A leucine near the end of a helix lay at the center of this site, its side chain surrounded by loops from both chains of an antibody Fv. It belonged to the target, a putative MBF1-like transcription factor from the Terrabacteria group.

Target sequence: MKIYWYNGSKNIIGTRVKKARKMSKPTLTQENLAAKLDLMNIKLDRIALSRIESGDRFVSDYEVVALAKALGVSLDWLLLGK

Starting Fv: VH: QVQLQESGPGLVKPSETLSLTCTVSGFSVNSHPWHWVRQAPGKGLEWLGVILGSDFQKYNTPFTSRLTISVDTSKNQFSLKLSSVTAADTAVYYCARLGQQRLDHWGQGTLVTVSS VL: EIVLTQSPDFQSVTPKEKVTITCRASQSIGDLLHWYQQKPDQSPKLLIKHASTLQSGIPSRFSGSGSGTDFTLTINSLEAEDAATYYCQQLDEGVLTFGQGTKLEIK

The two are predicted to dock like this:
């Protein structure tokens, strides 16, 4: 199976996910974020989040929406940096 | 290896506050959402509420005016306080951990009887 | 709020027979439905997760199926130790809901 990469990464949000976690009040660990997502019925554990942040995992549209909500950021910022 | 242990008084007088503590072993209390669930004698499971860290709590609607769930990170514990209890609050109280959208670890349960 | 309705509330069953318990959600919940077994005087035990995945250590006579709103727990060749109360559960926005329970007793 051939996997397609976008600019050397499997996602475009990973660095902003990490940035938002660290800028949160209080600061969120990957475990803290995974727990928030668990409450939202999102199947992302700490390992999956680490891979998202490093660009080693694809992210579905509903995962992007959940991440924005759990991190308290807009979809425009998470997806585009705006 | 994850273990949950409920503790607190087994008997509480009507109109007083029911207080229970769940001690968590094998995991940080901050790493998962933690739930309280109760079961009146002969009845079904009733969800009471959830806590995640110090900033997220959610309570079942009938209990929003009487129930407080809190966490003590230094003791690796979370607690329940239910005020103004009546005989209807007599139940076995369970603490439980949420993992991957379901309760994957449960305490043994502790019976609390509300009686004069 | 999502309501889970189990059927039946109670069933008297004969060993070695097939038993089917249903759970219906008031809204679609995908595969995010879990089953618990509770024996007398014990804590509930996770039996099936995500509608159809057997929890480690649970005998293969247990199975789950369904998605969306309609879910089924099946016990093939019931054993005496399976006399218990069974609950379905879902989670939505931090709110956890149980079905009312299905009690199985041995004839």
């Amino acid at each position: 199976m051939k996997i397609y990469w976008y600019n050397g990464s499997k996602n475009i949000i990973g660095t902003r996910v990490k940035k938002a976690r660290k800028m949160s009040k209080p600061t969120l660990t990957q475990e803290n974020l995974a727990a928030k997502l668990d409450l939202m019925n999102i199947k992302l554990d700490r390992i999956a989040l680490s891979r998202i942040e490093s660009g080693d995992r694809f992210v579905s549209d509903y995962e992007v929406v959940a991440l924005a909500k759990a991190l308290g950021v807009s979809l425009d910022w998470l997806l585009l940096g705006k | 290896q994850v273990q949950l242990q409920e503790s607190g008084p087994g008997l509480v007088k009507p109109s007083e506050t029911l207080s229970l503590t769940c001690t968590v072993s094998g995991f940080s209390v901050n790493s998962h959402p933690w739930h309280w669930v109760r079961q009146a004698p002969g009845k079904g499971l009733e969800w009471l509420g959830v806590i995640l860290g110090s900033d997220f709590q959610k309570y079942n609607t009938p209990f929003t005016s009487r129930l407080t769930i809190s966490v003590d990170t230094s003791k690796n514990q979370f607690s329940l306080k239910l005020s103004s209890v009546t005989a209807a609050d007599t139940a076995v109280y369970y603490c439980a951990r949420l993992g991957q959208q379901r309760l994957d670890h449960w305490g043994q349960g502790t019976l609390v009887t509300v009686s004069s | 709020e999502i309501v889970l309705t189990q059927s039946p509330d109670f069933q008297s069953v004969t060993p070695k027979e097939k038993v089917t318990i249903t759970c219906r959600a008031s809204q679609s919940i995908g595969d995010l439905l879990h089953w618990y077994q509770q024996k007398p005087d014990q804590s509930p035990k996770l039996l099936i997760k995500h509608a159809s995945t057997l929890q480690s250590g649970i005998p293969s006579r247990f199975s789950g199926s369904g998605s969306g709103t309609d879910f089924t727990l099946t016990i093939n060749s019931l054993e005496a130790e399976d006399a218990a109360t069974y609950y379905c559960q879902q989670l939505d926005e931090g709110v956890l809901t149980f079905g009312q329970g299905t009690k199985l007793e041995i004839k």

Every structure and outcome here reflects a computed picture of the interface, and none was measured at the bench. Numbering runs sequentially along each chain. Binder residues are marked heavy or light, and all others belong to the target.

At the start, that leucine, L39, lay against heavy P33, heavy L52, heavy F56, heavy L98 and light L91. Heavy CDR3 hydrogen-bonded to neighboring D38, heavy CDR1 met E31 and N32 earlier in the helix, and the light chain covered N41 and K43 in the following loop.

The first candidate, heavy Q101L, replaced a CDR3 glutamine that hydrogen-bonded to D38 through both backbone and side chain and rested against N41. Upon this substitution, the complex was predicted to form far less readily. No reliable pose emerged, but leucine cannot make side-chain hydrogen bonds, so losing the amide probably mattered.

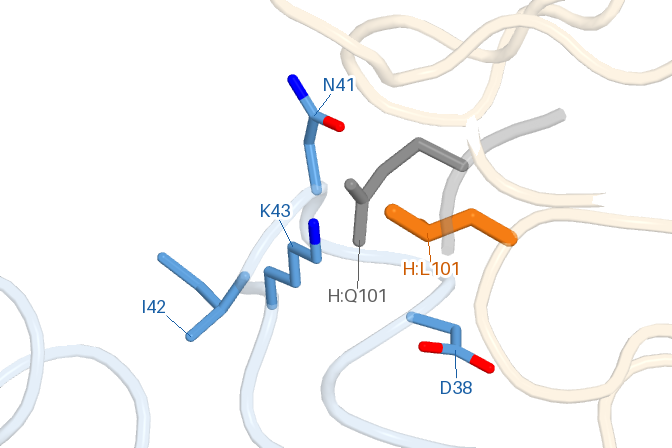
Heavy Q101L, with the old side chain in gray, the new one in orange, and target D38, N41, I42 and K43 in blue. In every panel, a dashed line is a polar contact in that particular model; a bond that most other predictions lack is treated as absent in the text.

Heavy G99P changed a CDR3 glycine that only grazed D38. The variant's computed affinity declined sharply relative to the running best, still the starting design. Its placement was uncertain. Proline restricts the backbone and may have distorted the loop that held D38.

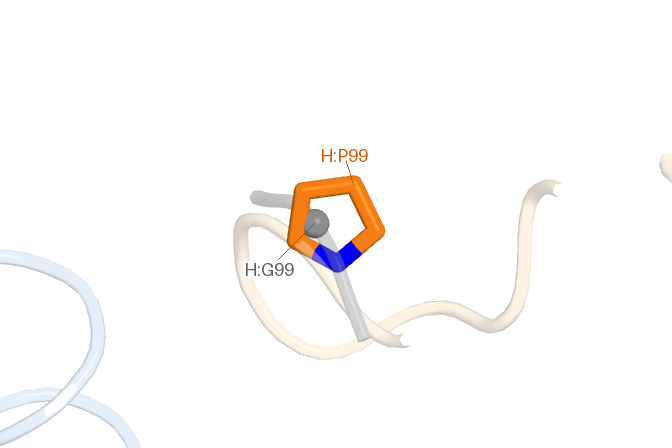
Heavy G99P, with the old binder laid onto the new pose and no target residue near enough to draw.

Heavy Q100N shortened the adjacent glutamine, whose backbone hydrogen-bonded to D38. Afterward, the binder was predicted to hold the target far more loosely than the running best did. There was no dependable pose to inspect. A polar group closer to the main chain might have competed for backbone hydrogen bonds and reshaped the loop.

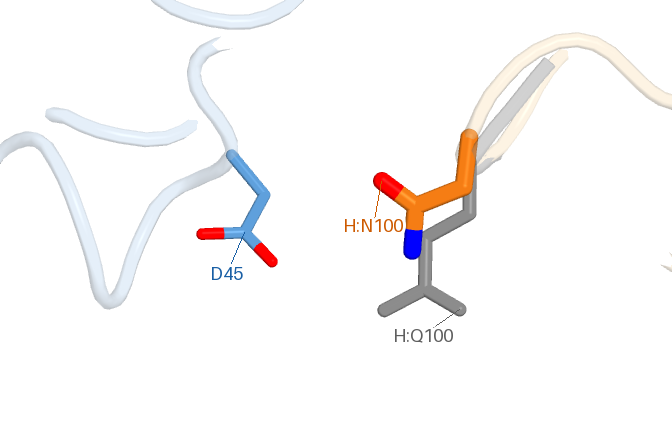
Heavy Q100N and target D45, with the old binder laid onto the new pose.

Heavy S31D and heavy G99Y came together, replacing a CDR1 serine that lay against E31 and the glycine near D38. Upon these substitutions, the modelled complex formed more readily, and this became the running best. The aspartate kept the E31 contact and hydrogen-bonded to T29 and N32, while the tyrosine only brushed D38 and D45, and heavy L98 drew away from L39. The new bonds at the start of the helix offered a plausible reason, but neither substitution was tested alone.

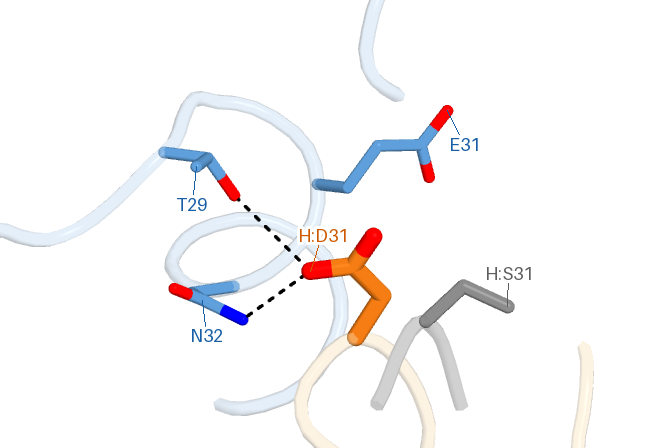
Heavy S31D beside target T29, E31 and N32.

Light E93F replaced a CDR3 glutamate that had paired with K69 in the starting design but now merely skimmed L39, M40 and N41. Predicted affinity improved over the running best, and the substitution was carried forward. The phenylalanine lay against M40 and N41, and its backbone hydrogen-bonded to N41. Heavy Q100 also reached D45, although heavy D31 lost its bond to N32, and heavy Q101 and light L32 slipped off N41. An aromatic ring probably suited the methionine better than a carboxylate had.

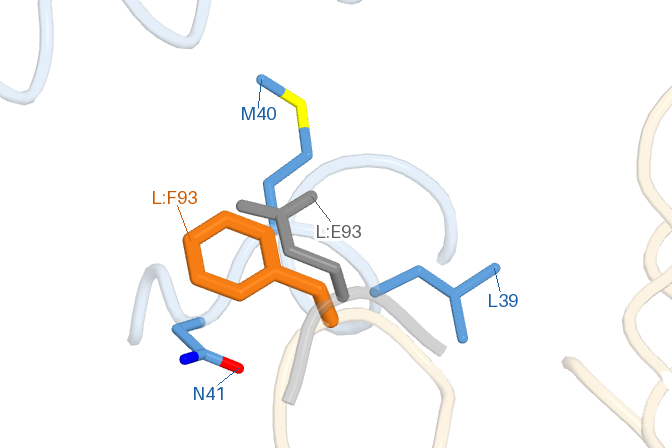
Light E93F beside target L39, M40 and N41.

Heavy L52F enlarged a CDR2 leucine seated on A35, K36 and L39. After this substitution, the binder was expected to grip the target much more loosely than the running best did. It found no convincing pose, perhaps because a rigid ring could not fit where leucine had met the helix.

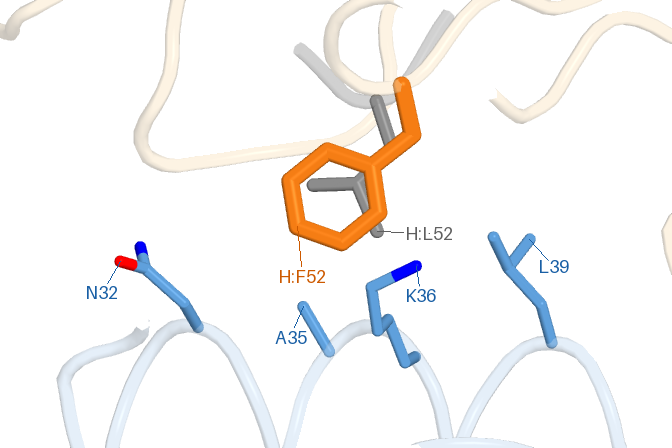
Heavy L52F with target N32, A35, K36 and L39.

The next candidate combined heavy N30Y, at a CDR1 residue whose backbone bonded to N32, with light D92E, at a CDR3 aspartate hydrogen-bonded to N41. With both in place, the complex was predicted to form far less readily. The tyrosine kept the backbone bond and leaned on P26 and N32, but the longer glutamate scarcely met N41. Heavy Q101 regained N41 and light G94 bonded to the L39 backbone, while heavy Q100 left D45. Losing the aspartate's bond may have outweighed the added contacts, though the tyrosine could also have been responsible.

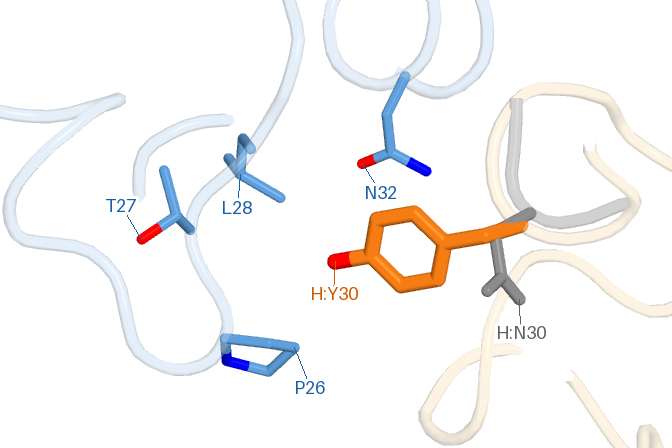
Heavy N30Y with target P26, T27, L28 and N32.

Heavy H32F and heavy F56L altered a CDR1 histidine at the fringe of E31 and A35 and a CDR2 phenylalanine resting on L39. In silico, this variant's affinity fell far below that of the running best. Its contacts could not be assigned reliably. Less cover for L39 was one possible cause and a disturbed CDR1 another.

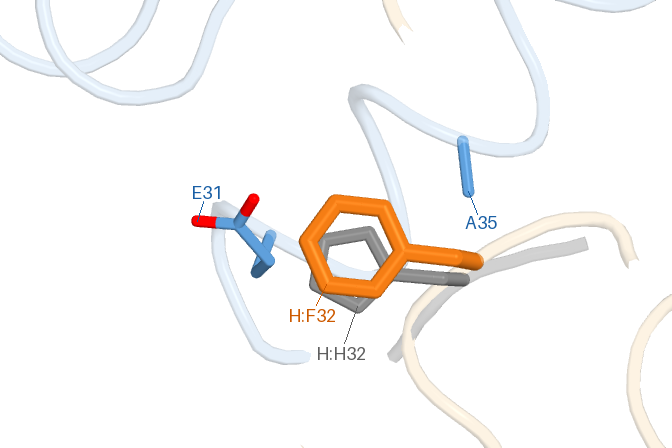
Heavy H32F near target E31 and A35.

Light F93P removed the aromatic ring lying on M40 and N41, at a position whose backbone also bonded to N41. After the change, the modelled binder held on more loosely than the running best did. Proline still touched M40 but lost both kinds of contact with N41, and several contacts elsewhere rearranged. Its smaller surface and lack of a backbone NH were likely reasons.

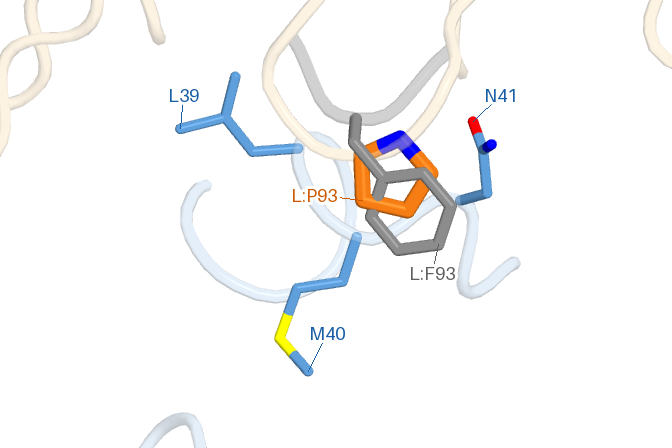
Light F93P beside target L39, M40 and N41.

Heavy Q100D put an acid in place of the glutamine that bonded to D38 through its backbone and lay against D45. Upon this substitution, the complex was expected to form much less readily. No trustworthy pose resulted. Like asparagine, aspartate brought a polar group close to the backbone, and its charge may also have been repelled by D38 and D45.

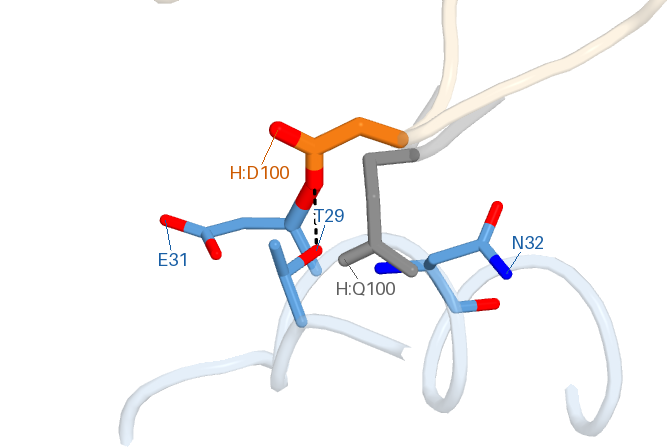
Heavy Q100D with target T29, E31 and N32, the old binder laid onto the new pose.

Light G94L added a side chain to a CDR3 glycine that, in the running best, made only glancing contact with L39. Computed affinity declined steeply. The binder could not be placed with confidence, and the loop may have needed glycine's small size or backbone freedom.

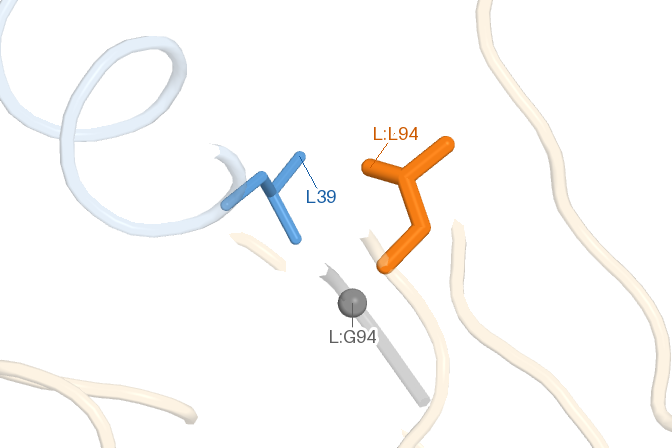
Light G94L near target L39.

Light D31W and light F93L together replaced the CDR1 aspartate salt-bridged to K43 and the phenylalanine on M40 and N41. After both substitutions, the predicted hold on the target was far looser than that of the running best. The pose was unresolved. Tryptophan could not have kept the salt bridge, but this candidate alone could not apportion the loss.

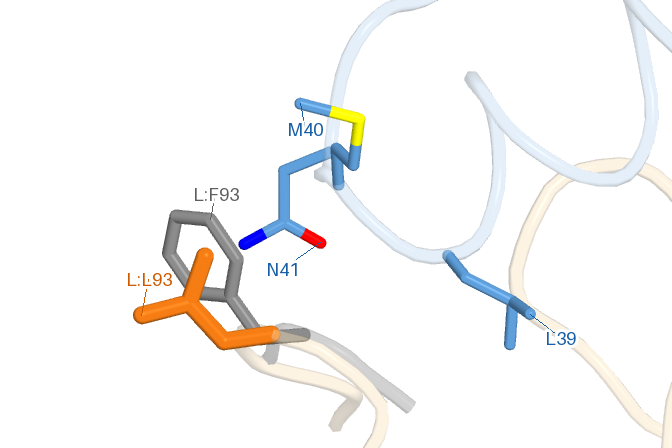
Light F93L, from the paired substitution, with target L39, M40 and N41.

Light F93L was then made alone, replacing the same ring on M40 and N41. The complex was predicted to form less readily than with the running best. Like proline, leucine kept M40 but lost the packing and backbone bond at N41, which suggested that hydrophobicity alone was not enough. Nearby, light L32 shifted from K43 to N41. The milder decline implied that light D31W had added harm of its own in the pair.

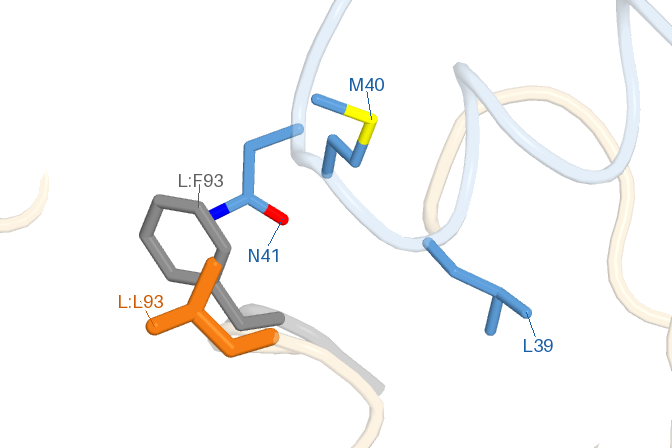
Light F93L alone, with target L39, M40 and N41.

Heavy Q100L returned to the glutamine that touched D45 and bonded to D38 through its backbone. In silico, affinity improved over the running best, and the leucine was kept. It preserved both interactions and added packing against K43, which light H50 now met as well. Leucine probably covered the hydrocarbon stem of the lysine. Since it reaches about as far as asparagine or aspartate, their polarity seemed a likelier fault than their length.

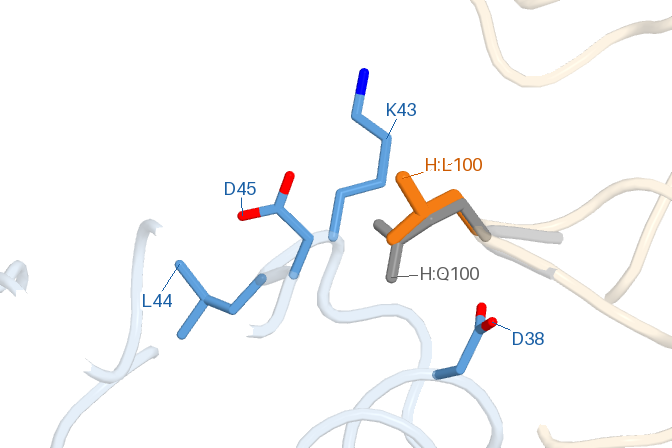
Heavy Q100L with target D38, K43, L44 and D45.

Heavy D55N neutralized a CDR2 aspartate that had no persistent contact with the target. Afterward, the binder was predicted to hold on more loosely than the running best did. The asparagine made no lasting contact either, so the contacts did not explain the result. Weaker long-range attraction to K36 was one possibility.

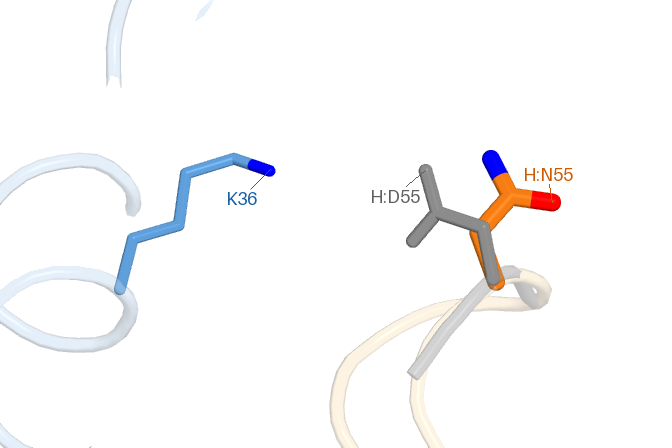
Heavy D55N and target K36.

Heavy Q101H and light H50V changed the glutamine bonded to the side chain and backbone of D38 and a CDR2 histidine lying against K43. Upon these substitutions, the modelled complex formed less readily. Heavy H101 still hydrogen-bonded to D38 and touched K43, but lacked the glutamine's side-chain bond to the D38 backbone, while light V50 hardly reached K43. Either loss could have accounted for the decline.

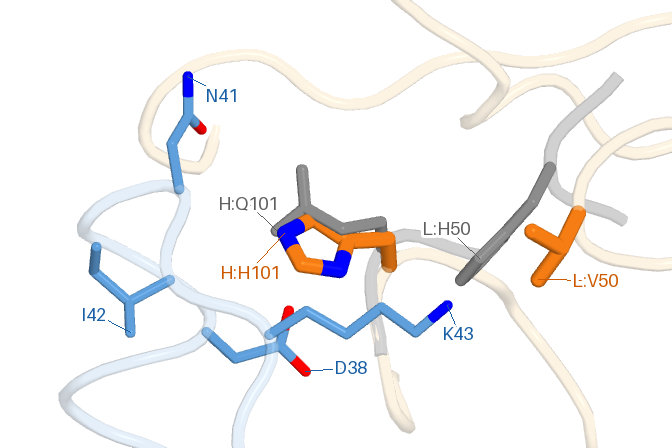
Heavy Q101H and light H50V with target D38, N41, I42 and K43.

Heavy P33A trimmed a CDR1 proline that sat on A35 and L39. The variant's predicted affinity rose above that of the running best, which it replaced. Alanine kept L39 and gave up A35, while heavy L98 returned to L39 and heavy D31 settled against T29. A smaller, less constrained residue may have let its neighbors fit the helix more closely.

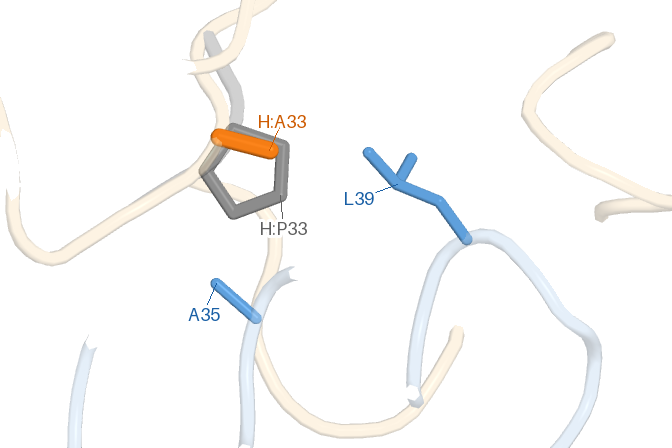
Heavy P33A beside target A35 and L39.

Light G94I placed a branched side chain at the glycine bordering L39. After this substitution, the binder was expected to hold the target far more loosely than the running best did. Isoleucine lay against L39 and made a backbone-to-backbone bond with it, but light D92 lost its bond to N41, light F93 its packing there, and heavy L100 its contact with D45. New bonds to N41 from heavy Q101 and light L91 evidently did not compensate. As with leucine, added bulk probably disturbed the loop.

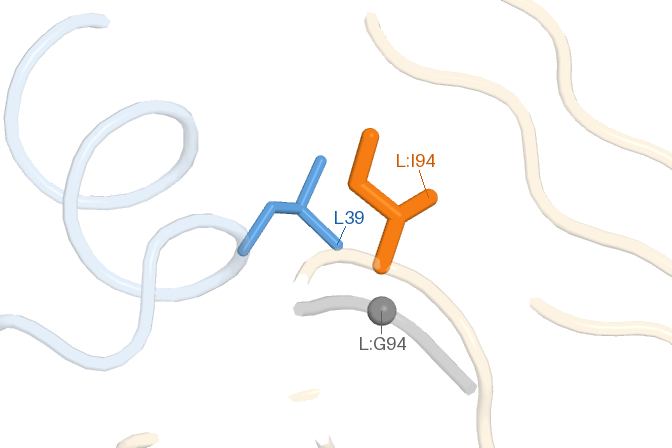
Light G94I near target L39.

The best design overall carried heavy S31D, heavy P33A, heavy G99Y, heavy Q100L and light E93F. It ranked far above the start in predicted binding, and its interface was modelled with confidence.

Final Fv: VH: QVQLQESGPGLVKPSETLSLTCTVSGFSVNDHAWHWVRQAPGKGLEWLGVILGSDFQKYNTPFTSRLTISVDTSKNQFSLKLSSVTAADTAVYYCARLYLQRLDHWGQGTLVTVSS VL: EIVLTQSPDFQSVTPKEKVTITCRASQSIGDLLHWYQQKPDQSPKLLIKHASTLQSGIPSRFSGSGSGTDFTLTINSLEAEDAATYYCQQLDFGVLTFGQGTKLEIK

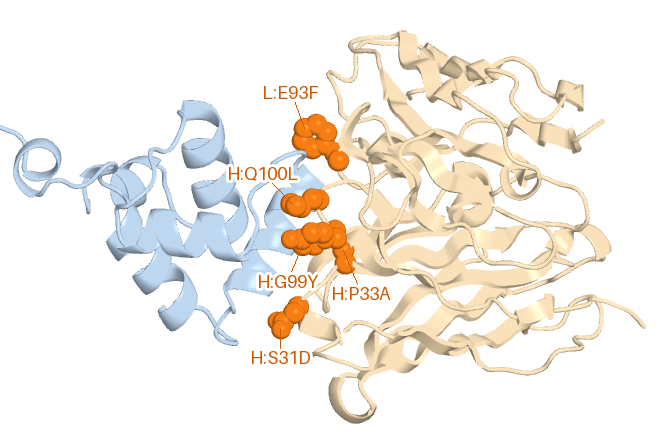
The whole final complex, with the target in pale blue, the binder in pale orange, and side chains that differ from the start as orange spheres.

Taken together, the predictions favored a close-fitting hydrophobic pocket for L39, built from small heavy A33, aliphatic heavy L52 and heavy L98, and aromatic heavy F56. D38 was best served by the heavy CDR3 backbone and the amide of heavy Q101. K43 took an acid at light D31, with heavy L100, light L32 and light H50 packed around it. M40 and N41 favored an aromatic ring at light F93 beside the short hydrogen-bonding side chain of light D92. At the start of the helix, the backbone of heavy N30 bonded to N32 and heavy D31 bonded to T29, although that aspartate sat near the like charge of E31 and its contribution was never separated from that of heavy Y99.

The predictions argued against added bulk at heavy position 52 or light position 94, proline at heavy position 99, short polar side chains at heavy position 100, and leucine at heavy position 101. They also favored keeping the acid at heavy position 55 and, on less direct evidence, the one at light position 31. Extra contacts were no advantage in candidates that loosened the hold of light D92 and light F93 on N41.